# Fitting an antibody to the strands of CpcT

A lysine, with a long hydrocarbon stem and a charged tip, stands on a strand in the site explored here, offering a binder both a packing surface and a charge to pair with. It belongs to the target, the chromophore lyase CpcT/CpeT of *Paulinella chromatophora*, whose sequence below may represent a single domain. All structures and binding outcomes here are model predictions, so experiments could tell a different story.

Target sequence: MSASLSQLVHQLSARFNNQQQAFDNPPLYAHIVVNCRPLVHLLPGSLLIEQSYAMDPLKPYRIRVLRAQTRDEKLIIFSYSLSDEQKYWGSVYEPERMLKIEEKDLQAIEGCNYIVRKKNSNFIGEVEPGCRCLVDRKGVTTYIVSKFELTNKGEMRTLDRGHNPVTHEQLWGSLGGVFEFNRTTDFSKEIPYDWIEEWKK

Starting antibody Fv: VH: QVQLVQSGSELKKPGASVKVSCKASGYTFTSYDMNWVRQAPGQGLEWMGWINPRTGDTTYAQGFTGRFVFSLDTSVSTAYLQISSLKAEDTAVYYCARHFWSGYEEFDYWGQGTLVTVSS VL: DIQLTQSPSFLSASVGDRVTITCRASQGIDYYLAWYQQKPGKAPKLLIYYASTLQSGVPSRFSGSGSGTEFTLTISSLQPEDFATYYCQQYNNWPTFGGGTKVEIK

Predicted complex (target, then binder):
């Protein structure tokens, strides 16, 4: 289990880009950049994630802190929002700004953790079931259906949909299409050795 | 838009062979594993295994590790199930079904099924 | 192998009825359970996966719940097109299916 947690954090620690998909399929897929980078001064497994349109990399449409851990022999990625998100936009490109994020700035997002399974050399993560991960989008509260896969070759696939909490009607997101990302920058060398040693205990 | 179209029904004698095809369209064939599921007359569903179209790697369920062979032709986005040395108990509808994510998952699209009848 | 036991094997119901079908696993499977609908002569159709997530295009009168070893499929108000056989399937490991529940017109 500790080796799988380390591998998961290594594979998450990257910049991902769906450029080929977006260029081959306009306007079906927006061109997205996902940055996921270790917050080396916070608890082990902490990552800053910023998701942005490629044309607007310093204005992410989603910024979160993730924390990958083992709980009850399962891999779990805990999701946190940041107090005053806009203050931290673009920090994933500026390590000194990342260091200013503190534990007190993190708010756990109820129902939005990912349950992760290792399948051969891949990781599959899916938001907790029960329709409890609520986000506001375009003035409407929705619950999220979200799934990702990471391969040992640096590929990432994601599916995200928002649903009405009462009627369960899908209000936004893919009707069956999956975003397909390639790894374009590796941040895994930034993972502190102390985290790896802590996971061995 | 996703479609899995299977070959037509087959009537065979014991000892013969059959090859069922499943032609995929509406998605990137090599991105998804192809499963085979058996349903004997009046019975439930039984997973037979899968084939990975990127690697050609196969996994066969227990009981399907002998006479059953999965194969592919990626140039025509088609998966195949070959059954050799047919027995009467092989009489069933055989479905292809895909899953989207790696490993054991749900089957989001199914072919229409191919009835294979084995009788003396 | 993980065995799935569905109950009942058979039920008779009227249009508008609330229908509940149970699937029990021989060991814990967390949330890795799917439900399929199969009409005579047709392929199974995915309704629900991950215990409770509706597949795209499936009417919201279908719902799933449960975790671990006990799961339910509920049809809140049965419609004429819902008379079919329903199967649960686990995918925590090597896929296995329940024996099915046939829902017929009363």
């Amino acid at each position: 289990m500790s080796a799988s947690l380390s591998q998961l954090v290594h594979q998450l620690s990257a910049r991902f880009n769906n450029q080929q998909q977006a260029f081959d399929n306009p306007p079906l897929y927006a061109h997205i950049v996902v940055n996921c980078r270790p917050l080396v001064h916070l608890l082990p497994g902490s990552l800053l994630i910023e998701q942005s349109y490629a044309m607007d990399p310093l204005k992410p449409y989603r910024i979160r802190v993730l924390r990958a851990q083992t709980r009850d022999e399962k891999l779990i990625i805990f999701s946190y929002s940041l107090s005053d998100e806009q203050k931290y936009w673009g920090s994933v490109y500026e390590p000194e700004r990342m260091l200013k994020i503190e534990e007190k700035d993190l708010q756990a997002i109820e129902g939005c953790n990912y349950i992760v399974r290792k399948k051969n050399s891949n990781f599959i993560g899916e938001v907790e079931p029960g329709c409890r991960c609520l986000v506001d989008r375009k003035g409407v509260t929705t619950y999220i259906v979200s799934k990702f896969e990471l391969t040992n070759k640096g590929e990432m696939r994601t599916l995200d949909r928002g649903h009405n909490p009462v009627t369960h009607e899908q209000l936004w997101g893919s009707l069956g299409g999956v975003f397909e990302f390639n790894r374009t920058t590796d941040f895994s060398k930034e993972i502190p050795y102390d985290w790896i040693e802590e996971w061995k205990k | 838009q996703v479609q899995l179209v299977q070959s037509g029904s087959e009537l065979k004698k014991p000892g013969a062979s059959v090859k069922v095809s499943c032609k995929a369209s509406g998605y990137t064939f090599t991105s998804y594993d192809m499963n085979w599921v058996r349903q004997a007359p009046g019975q439930g569903l039984e997973w037979m295994g899968w084939i990975n179209p990127r690697t050609g790697d196969t996994t066969y369920a227990q009981g399907f590790t002998g006479r059953f062979v999965f194969s592919l032709d990626t140039s025509v986005s088609t998966a195949y199930l070959q059954i050799s040395s047919l027995k009467a108990e092989d009489t069933a509808v055989y479905y292809c079904a895909r899953h989207f994510w790696s490993g054991y998952e749900e089957f989001d699209y199914w072919g229409q099924g191919t009835l294979v009848t084995v009788s003396s | 192998d993980i065995q799935l036991t569905q109950s009942p094997s058979f039920l008779s119901a009227s249009v508008g009825d609330r229908v509940t079908i149970t699937c029990r696993a021989s060991q814990g499977i967390d949330y890795y359970l799917a439900w399929y609908q199969q009409k005579p002569g047709k392929a199974p159709k995915l309704l629900i996966y991950y215990a409770s997530t509706l597949q795209s295009g499936v009417p919201s009168r279908f719902s799933g719940s449960g975790s671990g070893t006990e799961f339910t499929l509920t049809i809140s108000s049965l419609q004429p097109e819902d008379f079919a056989t329903y199967y649960c399937q686990q995918y925590n490991n090597w896929p296995t299916f329940g024996g099915g529940t046939k829902v017929e017109i009363k």

H: and L: mark the binder's heavy and light chains, and target residues, such as that lysine, K147, have no prefix. Numbering is sequential along each chain and follows no antibody scheme. Each design is made from, and compared with, the running best, initially the starting antibody.

## 1. H:W101N/H:G103Q/L:Y32Q/L:T53M

With H:W101N/H:G103Q/L:Y32Q/L:T53M, computed binding goes down sharply, so the starting antibody stays. Originally, H:W101 in CDR-H3 lies across K147 to E149 and R157 to L159, while H:G103 grazes K119. L:Y32 rests against R117 and hydrogen-bonds to it, and L:T53 meets V145.

The variant cannot be placed reliably, so its contacts are unknown. Trading aromatic rings for smaller amides plausibly costs packing, but no single substitution can be blamed.

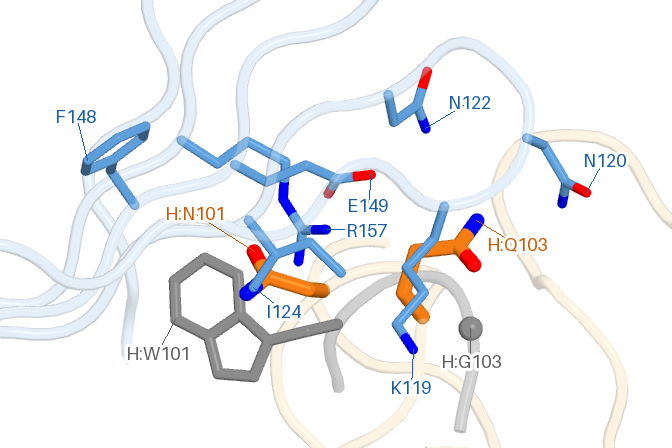
H:W101N/H:G103Q near K119, E149 and R157, with old side chains gray, new ones orange and target residues blue. Here and below, any dashes link polar atoms that lie close in one sampled model; the text counts only contacts that most of the models share.

## 2. H:S102Y/H:Y104D/L:Y49D/L:T53Q

H:S102Y/H:Y104D/L:Y49D/L:T53Q brings a large predicted loss and is dropped. Beforehand, H:S102 hydrogen-bonds to N122 and E149, H:Y104 brushes R117 and K119, framework residue L:Y49 hydrogen-bonds to R161, and L:T53 sits against V145. The new binding arrangement is too uncertain to show whether added bulk, lost rings or new negative charge matters most.

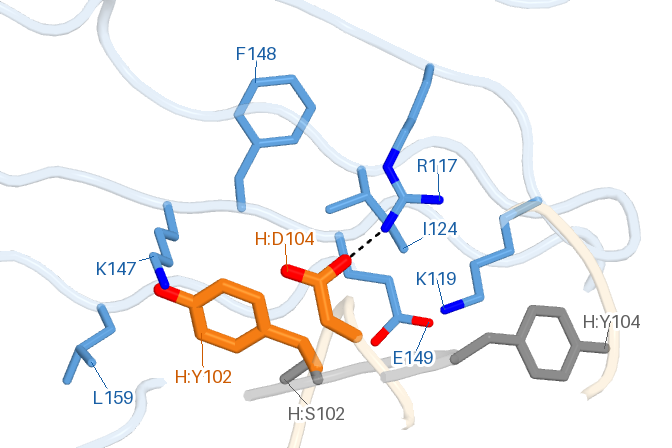
H:S102Y/H:Y104D near R117, K119 and E149, with the old binder overlaid on the new pose.

## 3. H:H99G/H:F100W/H:W101S/H:E106D

The predicted effect of H:H99G/H:F100W/H:W101S/H:E106D, all in CDR-H3, is positive, and this becomes the running best. Where H:F100 met V178, H:W100 now covers K147, F148, E149 and L159, much of the patch vacated by H:W101. The small H:S101 only skims the target. H:99 has no lasting contact in either form, and H:106 stays at the fringe of K147.

The binder shifts, bringing H:S31 and H:Y32 onto V178 and losing the bond from H:S102 to N122. Glycine may help the loop settle differently, but the substitutions share the credit.

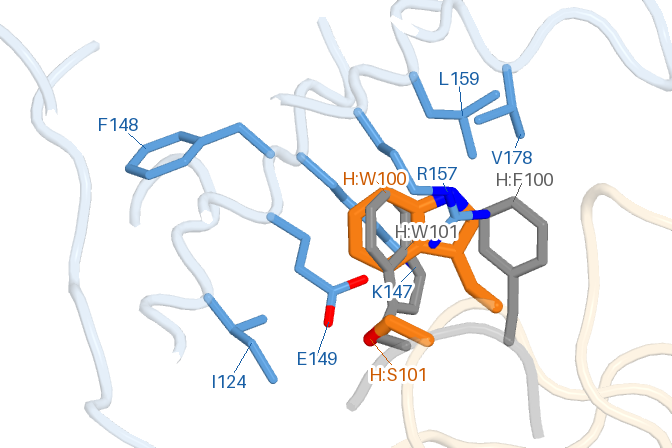
H:F100W/H:W101S beside K147, F148, E149, L159 and V178.

## 4. L:S56T

L:S56T leaves computed binding about level and is not kept. This CDR-L2 serine lightly touches H168, E169 and Q170, and threonine is similarly peripheral to H163, H168 and Q170. Its extra methyl group apparently finds little to cover.

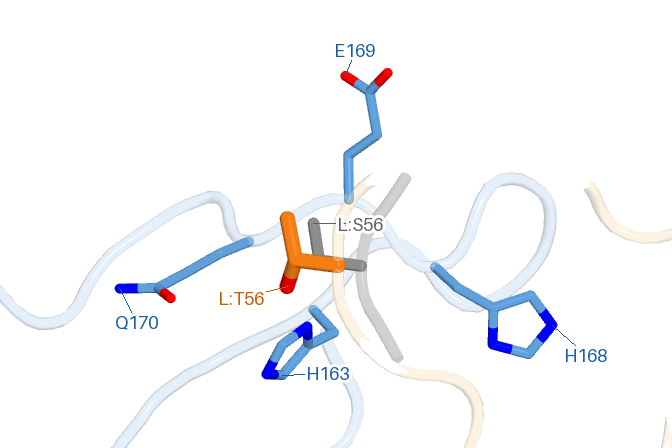
L:S56T beside H163, H168, E169 and Q170.

## 5. H:W100F

The predicted effect of H:W100F is roughly neutral, so design 3 remains the running best. Phenylalanine keeps K147 and L159, exchanges F148 and E149 for R157 and V178, and adds a backbone hydrogen bond to R157. Elsewhere, H:Y32 bonds to R161, but positive H:R98 also approaches that arginine. These trades may cancel.

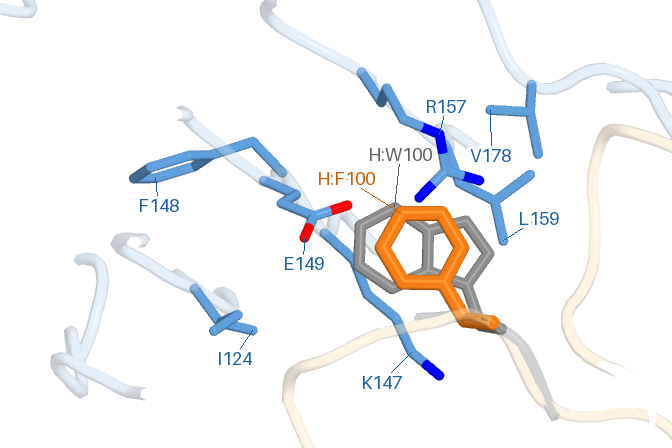
H:W100F among K147, R157, L159 and V178.

## 6. H:S101F/H:S102G/H:D106E

H:S101F/H:S102G/H:D106E yields no clear predicted gain or loss and is set aside. Unlike serine, H:F101 packs broadly over K147 to E149, R157 to L159 and V178. However, H:G102 gives up a hydrogen bond to E149, H:E106 makes no stable contact, and H:W100 leaves F148. The neighbouring rings may be competing for one surface.

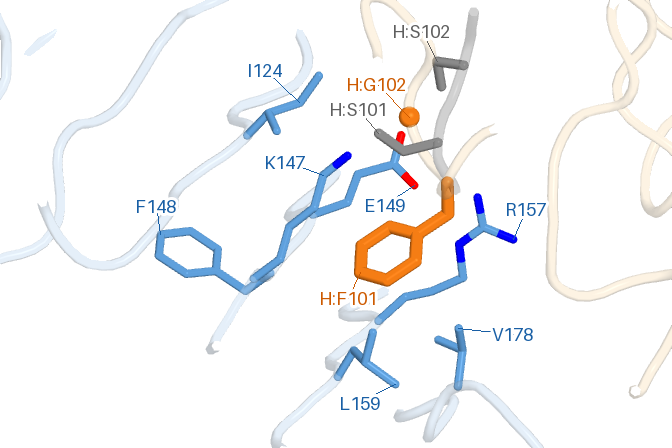
H:S101F/H:S102G near K147, E149, R157 and L159.

## 7. L:T53R

Computed binding goes down with L:T53R, and threonine stays. In place of threonine's packing against C131, this CDR-L2 arginine forms a salt bridge with E126, hydrogen-bonds to the backbone of V127 and E128, and lies against V145.

These attractive contacts do not explain the result. One possibility is that immobilizing a long, charged side chain and stripping away its water costs more than the bonds repay.

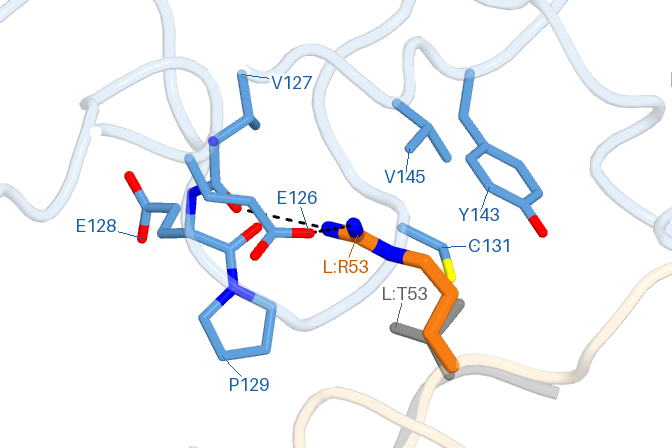
L:T53R near E126, V127, E128, C131 and V145.

## 8. H:W100F/H:D106E

H:W100F/H:D106E gives a predicted gain and becomes the running best. H:F100 retains tryptophan's packing against K147, F148 and L159, leaves E149, and adds V178 and R157, the latter with a backbone hydrogen bond. Aspartate hardly reached K147, whereas H:E106, one methylene longer, forms a salt bridge with it. H:R54 also pairs with E149.

Since H:W100F alone was neutral in design 5, glutamate appears to make the difference here. Its value probably depends on the surrounding loop, because it formed no such bridge in design 6.

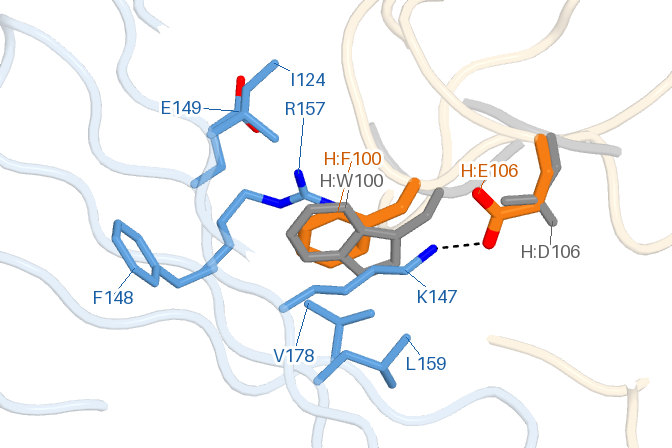
H:W100F/H:D106E with K147, F148, R157, L159 and V178.

## 9. H:S101W/H:S102P

After H:S101W/H:S102P, computed binding is essentially unchanged, and both serines stay. Tryptophan turns a glancing contact into packing against I124, G125, E126 and K147, with a hydrogen bond to the F148 backbone. Proline, like the serine before it, only grazes E149. Meanwhile H:R54 loses its salt bridge to E149, which may offset the new packing.

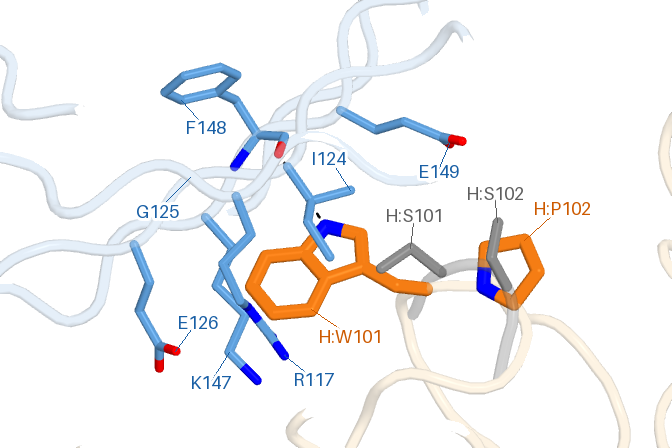
H:S101W/H:S102P beside I124, G125, E126, K147 and F148.

## 10. H:E105Y

Computed binding goes up with H:E105Y, making this the running best. The CDR-H3 glutamate formed a salt bridge with K147. Tyrosine instead lies against I124 and K147 and hydrogen-bonds to the G125 backbone.

H:E106 already pairs with the lysine's charge, so a second acid may offer less than a ring that covers nonpolar surface and anchors its hydroxyl. The predicted gain comes even though H:E106 now sits near the similarly charged E126.

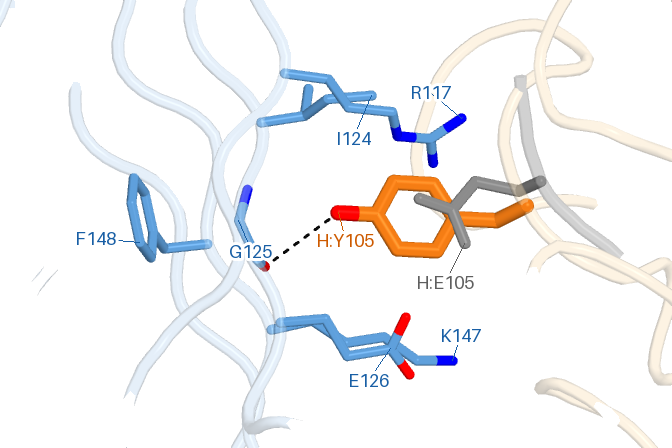
H:E105Y beside I124, G125, E126 and K147.

## 11. L:N92Q

L:N92Q has a negligible predicted effect and is not carried forward. This CDR-L3 position keeps its backbone hydrogen bond to K119 and adds one to R117, while the heavy chain picks up contacts with L175. Since the position engages the target through its backbone, the length of its amide side chain may matter little.

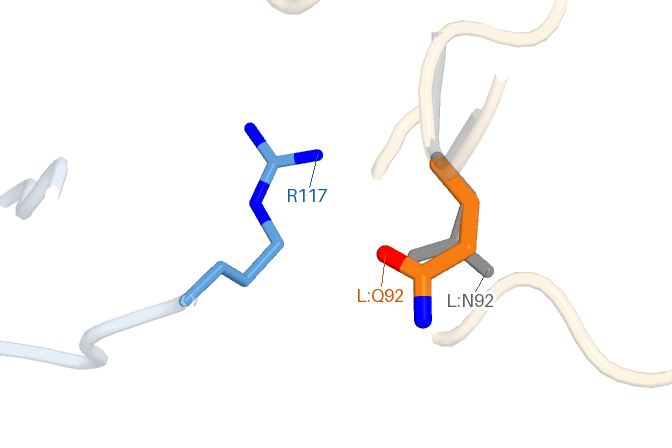
L:N92Q near R117.

## 12. H:S101Y/H:S102A/H:Y105E

A slight predicted loss follows H:S101Y/H:S102A/H:Y105E, so design 10 stands. H:Y101 replaces serine's hydrogen bond to E149 with bonds to N122 and the K119 backbone, and rests against I124 and E149. H:102 has no persistent contact either way.

H:E105 regains the K147 salt bridge at the expense of tyrosine's packing and G125 bond, and H:R54 loses its bridge to E149. Undoing design 10 is a likely contributor, although the substitutions are not separated here.

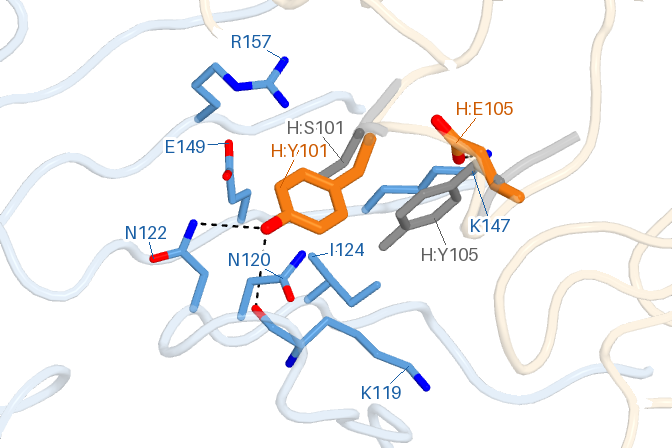
H:S101Y/H:Y105E near K119, N122, I124, K147 and E149.

## 13. H:S31A/L:Y50M

Computed binding holds about steady with H:S31A/L:Y50M, and the running best is unchanged. In CDR-H1, alanine keeps serine's contact with V178 but loses hydrogen bonds to R157 and E180. In CDR-L2, methionine preserves tyrosine's packing against E126 and P129, without the E128 contact or V127 backbone bond. H:Y105 gains contacts with E126 and F148, which may compensate.

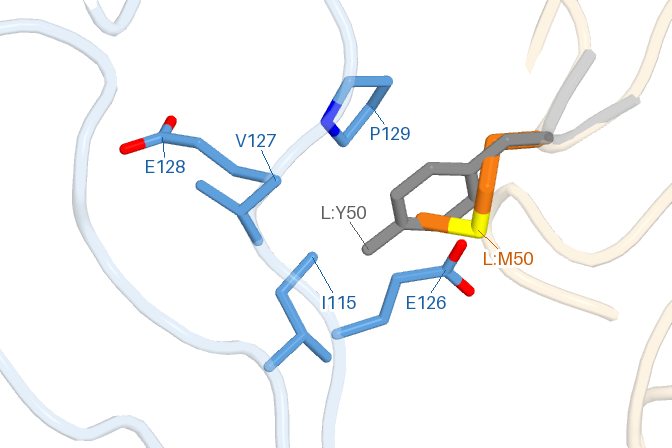
L:Y50M beside E126, V127, E128 and P129.

## 14. H:F100W/H:S102G/L:T53R

For H:F100W/H:S102G/L:T53R, the predicted effect is negative, and the substitutions are discarded. Tryptophan keeps phenylalanine's contacts and adds T158, while H:102 remains disengaged. L:R53 again exchanges C131 for V145 and a salt bridge with E126, and H:Y105 loses its bond to G125. Arginine is the natural suspect, given its predicted loss alone in design 7, though the others may contribute.

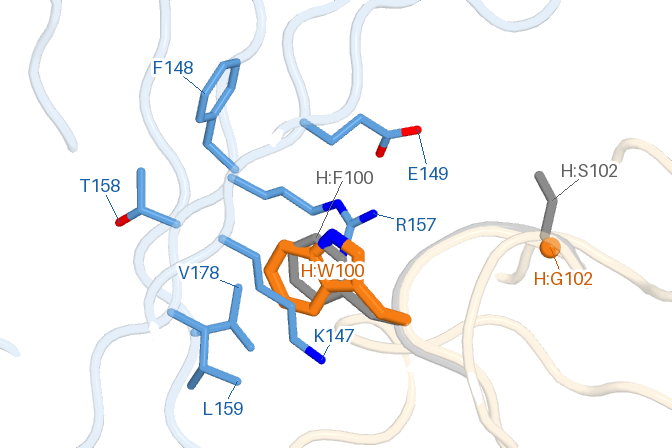
H:F100W/H:S102G near K147, F148, R157, T158 and L159.

## The overall best design

Design 10 is the overall best, with a large predicted gain over the start and a confidently modelled interface. It carries forward designs 3 and 8, but H:100 and H:106 return to their original residues, so the net change is H:H99G/H:W101S/H:E105Y.

Final sequence: VH: QVQLVQSGSELKKPGASVKVSCKASGYTFTSYDMNWVRQAPGQGLEWMGWINPRTGDTTYAQGFTGRFVFSLDTSVSTAYLQISSLKAEDTAVYYCARGFSSGYYEFDYWGQGTLVTVSS VL: DIQLTQSPSFLSASVGDRVTITCRASQGIDYYLAWYQQKPGKAPKLLIYYASTLQSGVPSRFSGSGSGTEFTLTISSLQPEDFATYYCQQYNNWPTFGGGTKVEIK

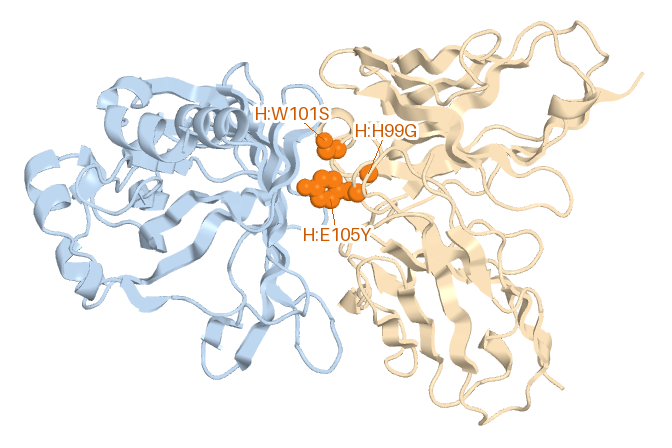
The final complex, with the target pale blue, the binder pale orange and side chains that differ from the start as orange spheres.

## What this target wants from a binder

The predictions favor a CDR-H3 that uses both the stem and the charge of K147. That means an aromatic ring at H:100 over K147, F148, R157, L159 and V178, tyrosine at H:105 against I124 and K147, and glutamate at H:106 for the salt bridge. Phenylalanine suffices at H:100. Glycine at H:99 and serine at H:101 are favored as a pair, and later designs that return a ring to H:101 show no predicted gain.

Around this core, H:S31 and H:Y32 cover V178, H:R54 pairs with E149, L:D30 pairs with K74, and light-chain tyrosines meet R117 and P129. The tested changes at H:31, L:50, L:56 and L:92 are tolerated.

The predictions argue against arginine at L:53, and against replacing several interface aromatics at once with smaller polar or acidic residues. They also caution against adding contacts for their own sake, since a new one often comes at a neighbour's expense.